The target is an acyltransferase from an unclassified Cryobacterium, possibly a single domain of the enzyme.

Target sequence: MGIAVDRDGTLNIGEHVFLNQGVSIAARTTITIGDHTKIADLVTIQDTNYHRVSPDEPVVSAPITIGRNVWLGRLSIISPGVTIGDNAVVAAGSIVTKDVMPNTVVAGTPAKFLRSFTTPPGWVRD

Starting binder: MAKLRANFKDPSPNRPEQVEVLKADDDRLRLRVFYADGTTQVKEVPVDLKSGEISRIESDDLRPD

Computed backbone of the complex, before any changes:
Amino acid sequence: MGIAVDRDGTLNIGEHVFLNQGVSIAARTTITIGDHTKIADLVTIQDTNYHRVSPDEPVVSAPITIGRNVWLGRLSIISPGVTIGDNAVVAAGSIVTKDVMPNTVVAGTPAKFLRSFTTPPGWVRD
Amino acid sequence: MAKLRANFKDPSPNRPEQVEVLKADDDRLRLRVFYADGTTQVKEVPVDLKSGEISRIESDDLRPD
């Protein structure tokens, strides 16, 4: 399990966040992870691409915000600039390149909306 | 800068498998570590969550007492 914060990067981790084996978090800008979020095995959360696609393009870096009570499925990848809303579920093996609404399930490479669900106020995934 | 590491092949029966962040400060994390044998321990590990220094938490940092 690795956590990296670059010279100008900030990592804010809430309470009762679960980190499983092989999780990698790399912050060059800002990564925020809300309370009770569960991060399954081999998940990558990286707010920078480190390298440009071509000499004429910039390195893409942009903050990541992960809400409370989120479930990031095994082997998922969270790309720079993504906001994941509260209670959302990212299915195993997904590559998230766009924002995820609260109380939704997304899946795929790239991840797409699958369905919504409801939760009682203050519900914490067990 | 931490890179993805393939530590999934640690054969130790008491290897760390999961951590729960109990508290995160700028310079340390208080963690509950869950081991493969079903036991847990609370550990504090140094980190640097707000500077340019790379913080790493490796399986060896989480070994049971």

All structures and binding effects described here are model predictions, not experimental findings.

## Design 1: S51G

Binder S51 sits in a loop and only grazes target V5, D6, R7 and G9. With S51G, the binder is predicted to hold the target better than the starting design does.

G51 keeps those light contacts, while binder S55 and I57 gain backbone hydrogen bonds to target I3 and M1, respectively. Glycine may let the loop bend so that the following strand can pair with the target. This design becomes the current lead.

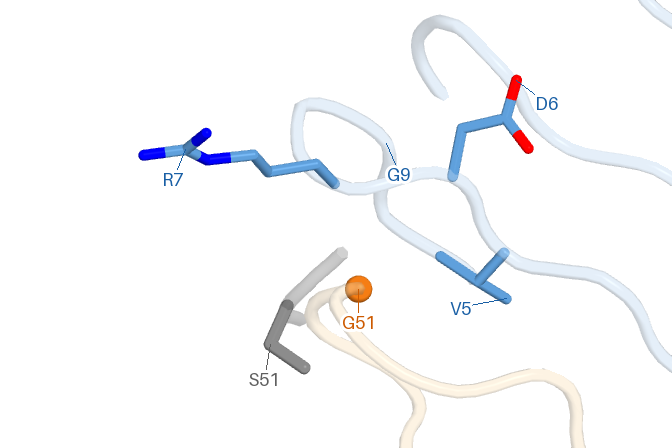
S51G beside target V5, D6, R7 and G9, with the old side chain in gray, the new one in orange and target residues in blue. Throughout, dashed lines are the polar contacts of just the one model drawn; the discussion ignores those that don't recur across predictions.

## Design 2: E17D and S55E

Binder E17, in strand 2, brushes target N20 and Q21, and binder S55, in strand 5, makes a backbone hydrogen bond to target I3. With E17D and S55E built in, the target is expected to find the binder a looser partner than the current lead.

D17 gains hydrogen bonds to target Q21, but E55 hardly reaches target I3, and binder I57 loses its bond to target M1. The lost strand pairing probably outweighs the gain. Neither substitution is kept.

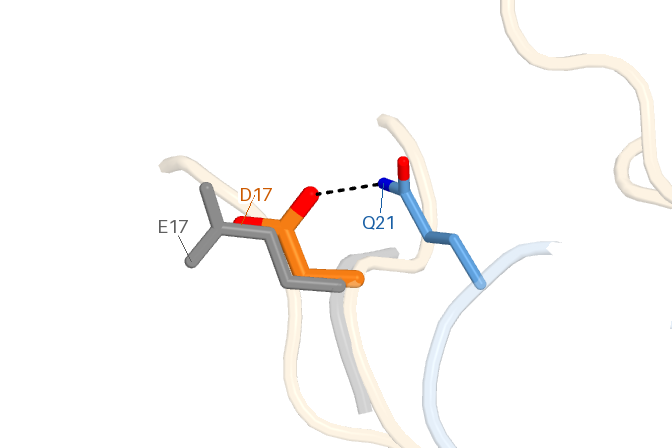
E17D with target Q21.

## Design 3: G51V and S55L

Binder G51 lies lightly against target V5, D6, R7 and G9, while binder S55 pairs with the backbone of target I3. Think of G51V with S55L as a large downgrade to predicted binding.

The complex has no reliable placement, so there are no new contacts to interpret. A branched valine could restrict the loop, but the leucine may also be responsible. The current lead stands.

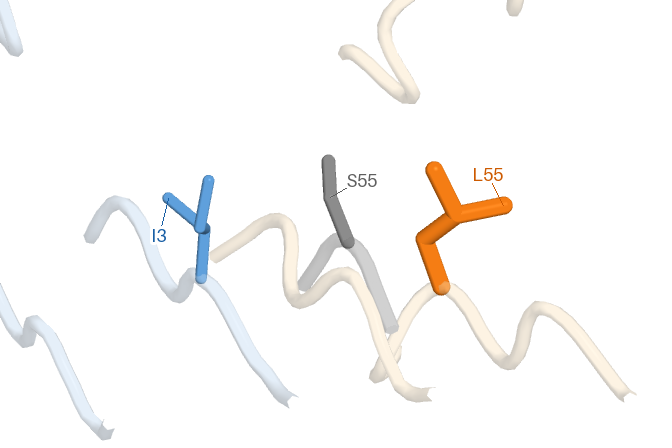
S55L with target I3.

## Design 4: K50E and G51S

Binder K50 rests on target T10, and its loop neighbor G51 skims target V5, D6, R7 and G9. Predicted binding after K50E and G51S is much weaker.

Again, no dependable pose emerges. Since G51S simply restores the starting serine, suspicion falls on K50E, whose negative charge may be unwelcome near the target's acidic D6 and D8. Both are dropped.

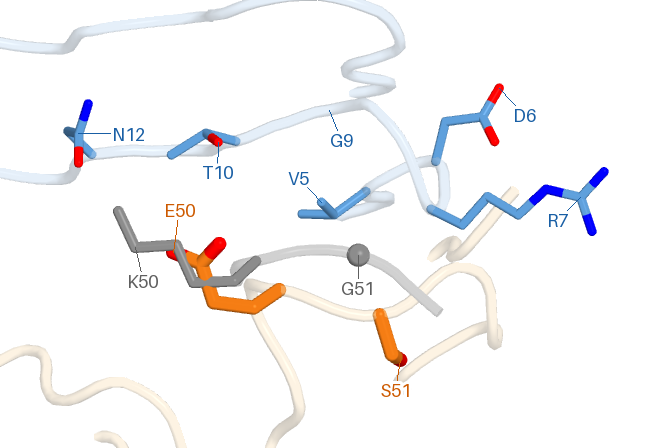
K50E and G51S with target V5, D6, R7, G9, T10 and N12.

## Design 5: K3I and K9L

Neither binder K3, in strand 1, nor binder K9, in the following loop, has a steady contact with the target. The K3I and K9L variant is modelled as binding the target better.

The pose shifts. Binder I3 packs against target A26, binder L9 brushes target Q21, and binder M1 meets target Y50, while binder S55 and I57 give up their backbone bonds. Replacing charged side chains with nonpolar ones plausibly helps this end of the binder settle onto the target, though their separate effects are unknown. Both enter the current lead.

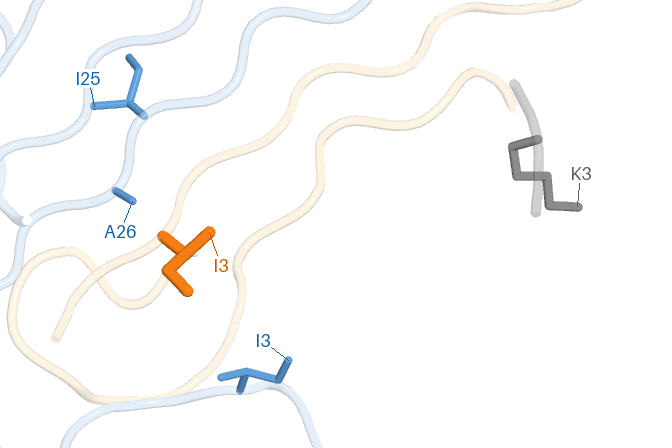
K3I with target I3, I25 and A26, with the old binder laid onto the new pose.

## Design 6: A6L and P11D

Binder A6, in strand 1, makes backbone hydrogen bonds to target G22 and V23, while binder P11, in a loop, has no lasting target contact. Given A6L and P11D, the target is predicted to find the binder a much tighter partner.

L6 retains the backbone bonds and adds packing against target L19. Binder M1 also gains contact with target A26, and the backbone of binder L9 bonds to target Q21. D11 stays clear of the target. Leucine covering a nonpolar patch is the likelier explanation, although this pair alone cannot establish it. Both are carried forward.

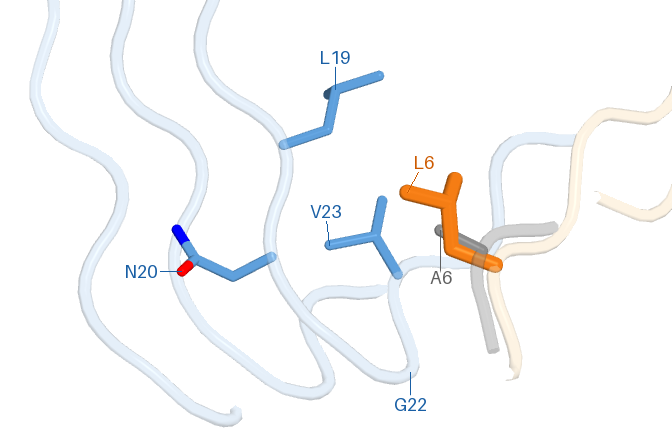
A6L with target L19, N20, G22 and V23.

## Design 7: L4K

Binder L4, in strand 1, packs against target L11 and hydrogen-bonds through its backbone to target I25. L4K amounts to a major downgrade in predicted binding.

K4 finds no steady contact and the pose moves. Binder M1 loses target D6, A26 and A27, while binder P16 and V19 pick up target Q21 and M1, respectively. Leucine's fit against target L11 seems to hold strand 1 in place, a job for which a charged, flexible lysine is poorly suited. The current lead keeps L4.

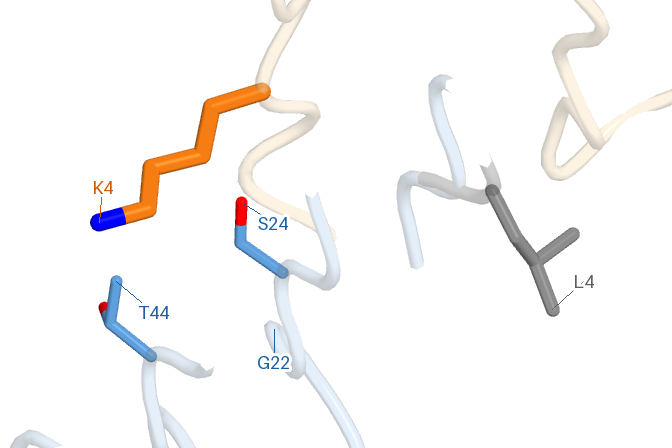
L4K with target G22, S24 and T44, with the old binder laid onto the new pose.

## Design 8: L6A

Binder L6 covers target L19 and pairs with the backbone of target G22 and V23. Binding after L6A is computed to be far weaker.

In a shifted pose, A6 touches target Q21 instead, and binder M1 lets go of target D6, A27 and R28. New hydrogen bonds from binder K50 and G51 do not compensate. Because D11 is still present, this reversal isolates the leucine's value and supports crediting it for the gain in design 6. L6 stays.

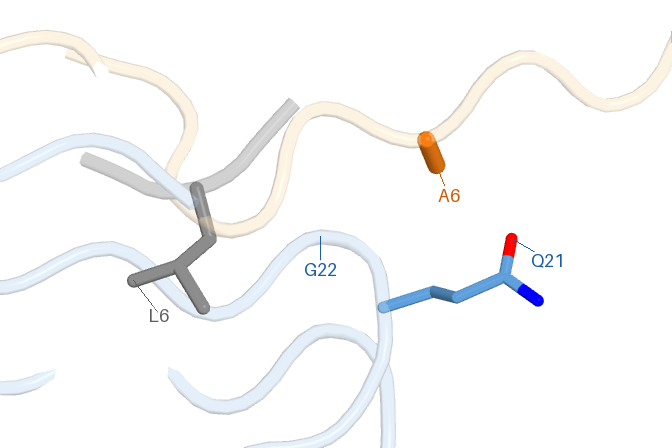
L6A with target Q21 and G22, with the old binder laid onto the new pose.

## Design 9: L22K and L49H

Binder L22, in strand 2, just reaches target E15 and H16. Binder L49, in a loop, both packs against target L11 and bonds to its backbone. The L22K and L49H variant is predicted to bind the target far worse.

No trustworthy arrangement of the complex is found. A polar histidine may be a poor cover for target L11, but losing L22 could also disturb the binder's fold. Neither substitution is retained.

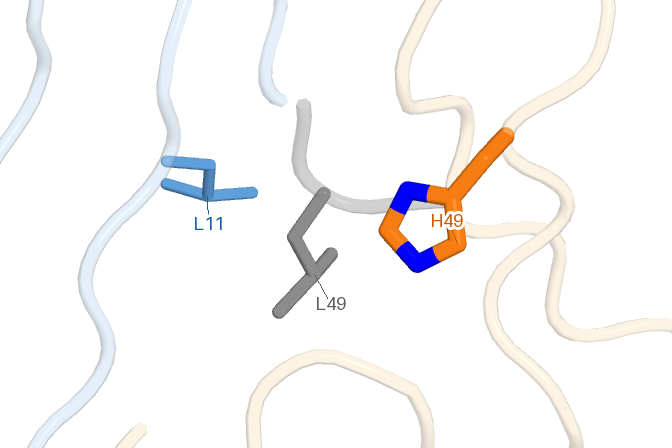
L49H with target L11, with the variant laid onto the earlier design's pose.

## Design 10: L4M and L22Q

Binder L4 engages target L11 and I25, while binder L22 lies at the fringe of target E15 and H16. With L4M and L22Q, the target is expected to find the binder a much looser partner.

The pose changes, leaving M4 grazing target G2 and Q22 grazing target E15. As with L4K, binder M1 loses target D6, A26 and A27. The resemblance suggests that position 4 needs leucine's shape as well as its nonpolar character, though L22Q may contribute. The current lead is unchanged.

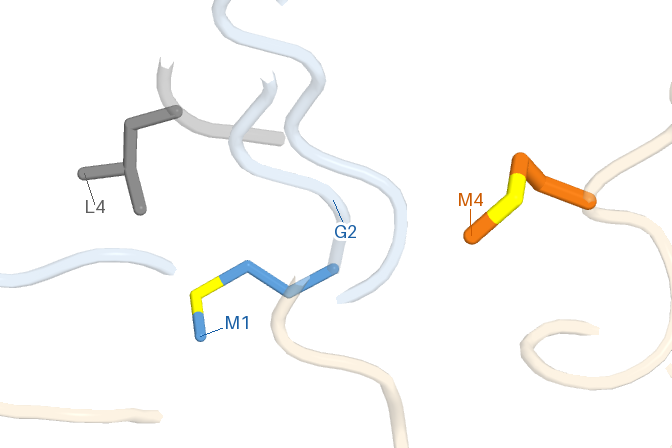
L4M with target M1 and G2, with the old binder laid onto the new pose.

## Design 11: F34Y

Binder F34, in strand 3, packs against target F18. Think of F34Y as roughly neutral for predicted binding.

Y34 makes the same contact. The aromatic ring probably supplies what matters, with the added hydroxyl tolerated but offering no evident benefit. The current lead retains F34.

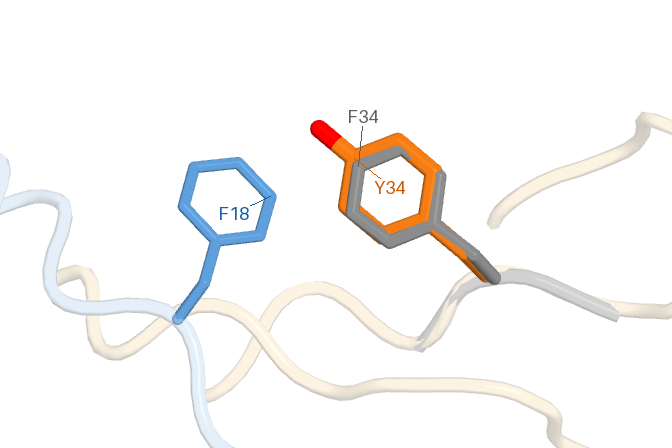
F34Y with target F18.

## Design 12: R5W and G51W

Binder R5, in strand 1, lies against target S24 and hydrogen-bonds to it, while binder G51 lightly touches target R7 and G9. Modelled binding after R5W and G51W is much weaker.

W5 still covers target S24 but lacks the hydrogen bond, and W51 only skims target D8 and G9. Binder L4 gains packing on target I25, while binder A2 loses target T10. The missing bond or a bulky residue in the loop could be at fault, and these contacts do not settle which. Both are discarded.

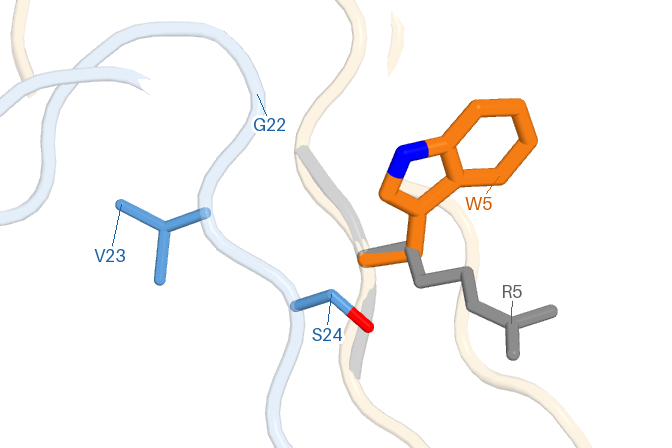
R5W with target G22, V23 and S24.

## Design 13: V21P and L49N

Binder V21, in strand 2, packs against target I13, V17 and L19 and pairs with the backbone of target H16 and V17. Binder L49 holds target L11 through both side chain and backbone. The V21P and L49N variant is computed to bind the target far worse.

The complex cannot be placed with confidence. Proline lacks the backbone NH used in strand pairing, and asparagine removes nonpolar cover from target L11, so either could be damaging. Neither is adopted.

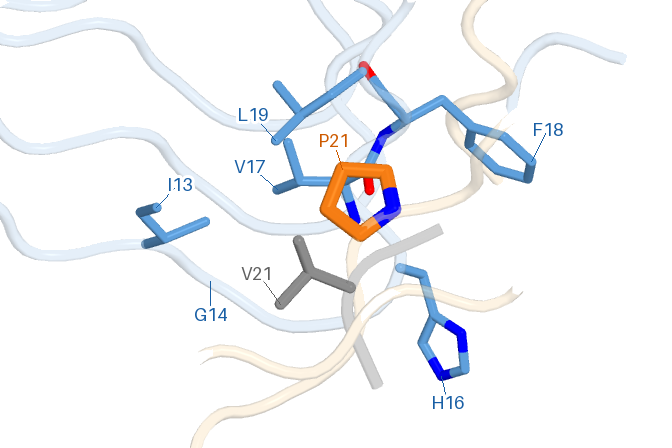
V21P with target I13, G14, H16, V17, F18 and L19, with the variant laid onto the earlier design's pose.

## Design 14: F8N

Binder F8, in the loop after strand 1, lies against target N20 and Q21, with a backbone hydrogen bond to the latter. Once F8N is introduced, the target is predicted to find the binder a far looser partner.

N8 holds no steady contact. Binder M1 also loses target D6 and R28, and binder A2 loses target T10, despite some new contacts elsewhere. The broad ring probably braces this end of strand 1 against the target's loop in a way the small amide cannot. F8 remains.

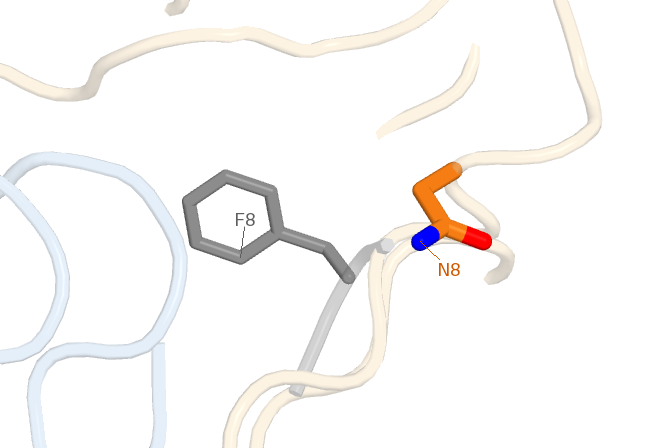
F8N, with the old binder laid onto the new pose and no target residue close enough to be drawn.

## Design 15: L4F and A24K

Binder L4 contacts target L11 and I25, and binder A24, in strand 2, rests against target I13. Together, L4F and A24K are a steep downgrade to predicted binding.

K24 still touches target I13, but the pose shifts and F4 lies against target M1, G2 and I3. Binder P16 and E17 gain bonds to target Q21, while binder M1 again loses target D6, A26 and A27. The ring may not fit leucine's site, though a cost from A24K cannot be excluded. Both are set aside.

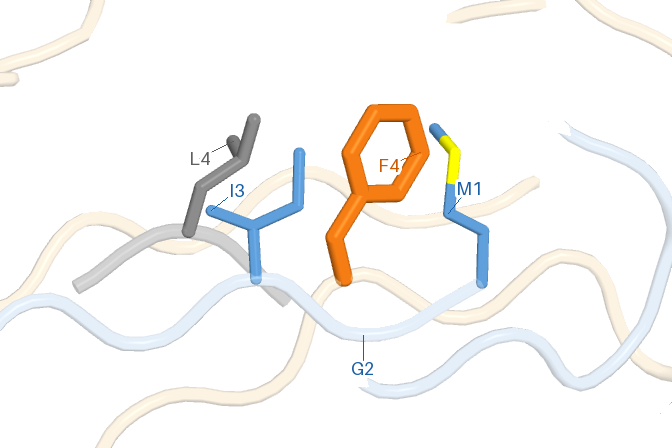
L4F with target M1, G2 and I3, with the old binder laid onto the new pose.

## Design 16: I3M and Q18H

Binder I3 packs against target A26. Binder Q18, in strand 2, lies on target F18 and N20 and hydrogen-bonds to the latter. Expected binding after I3M and Q18H is much weaker.

Both new side chains keep the packing, but H18 lacks the hydrogen bond. Binder F8 also loses target N20, and binder L9 loses its bond to target Q21. Glutamine may help organize the contacts around this target loop, although methionine could also seat strand 1 less well. Neither is kept.

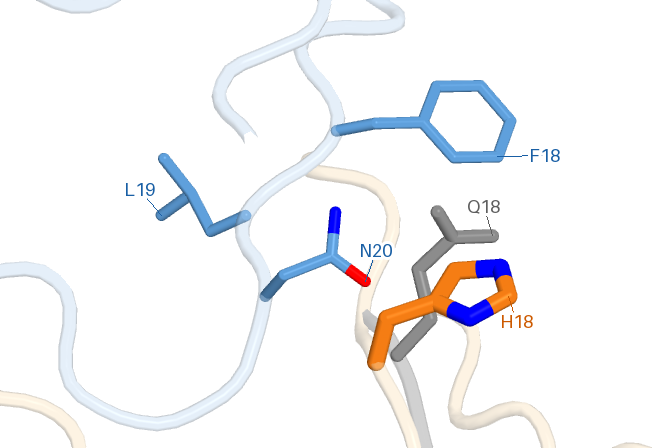
Q18H with target F18, L19 and N20.

## What the target wants

The best overall is design 6, which carries K3I, A6L, K9L, P11D and S51G. It is predicted to bind far better than the starting design, with a confidently modelled interface.

Final binder: MAILRLNFLDDSPNRPEQVEVLKADDDRLRLRVFYADGTTQVKEVPVDLKGGEISRIESDDLRPD

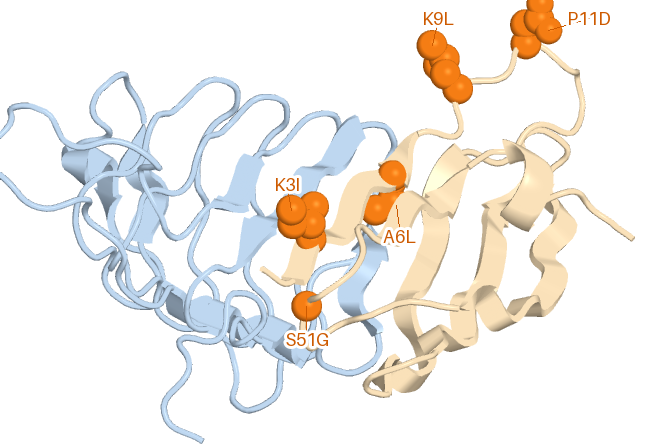
The final complex, with the target in pale blue, the binder in pale orange and side chains that differ from the start as orange spheres.

The predictions favor a binder that pairs backbones with the target's strands and covers the adjacent nonpolar side chains. Binder strand 1 runs along target G22 to A27, with binder M1 also bonding to target D6, while binder strand 2 pairs with target H16, V17 and L19.

The clearest preferences, each tested alone, are binder L4 against target L11, binder L6 against target L19, and binder F8 against target N20 and Q21. Binder position 34 accepts phenylalanine or tyrosine against target F18.

Paired substitutions give less certain support for nonpolar binder residues at I3, L9, V21 and L49, and for the hydrogen bonds from binder R5 to target S24 and binder Q18 to target N20. Glycine is favored at binder position 51, although the strand pairing it first brings is absent from the final pose. D11 has no demonstrated role.

On the binder, the predictions argue against replacing L4, even with another nonpolar residue, and against shrinking L6 or F8. More tentatively, they disfavor proline at 21, polar residues at 49, glutamate at 50 and bulk at 51. New hydrogen bonds elsewhere do not make up for unseating strand 1 in any of these models.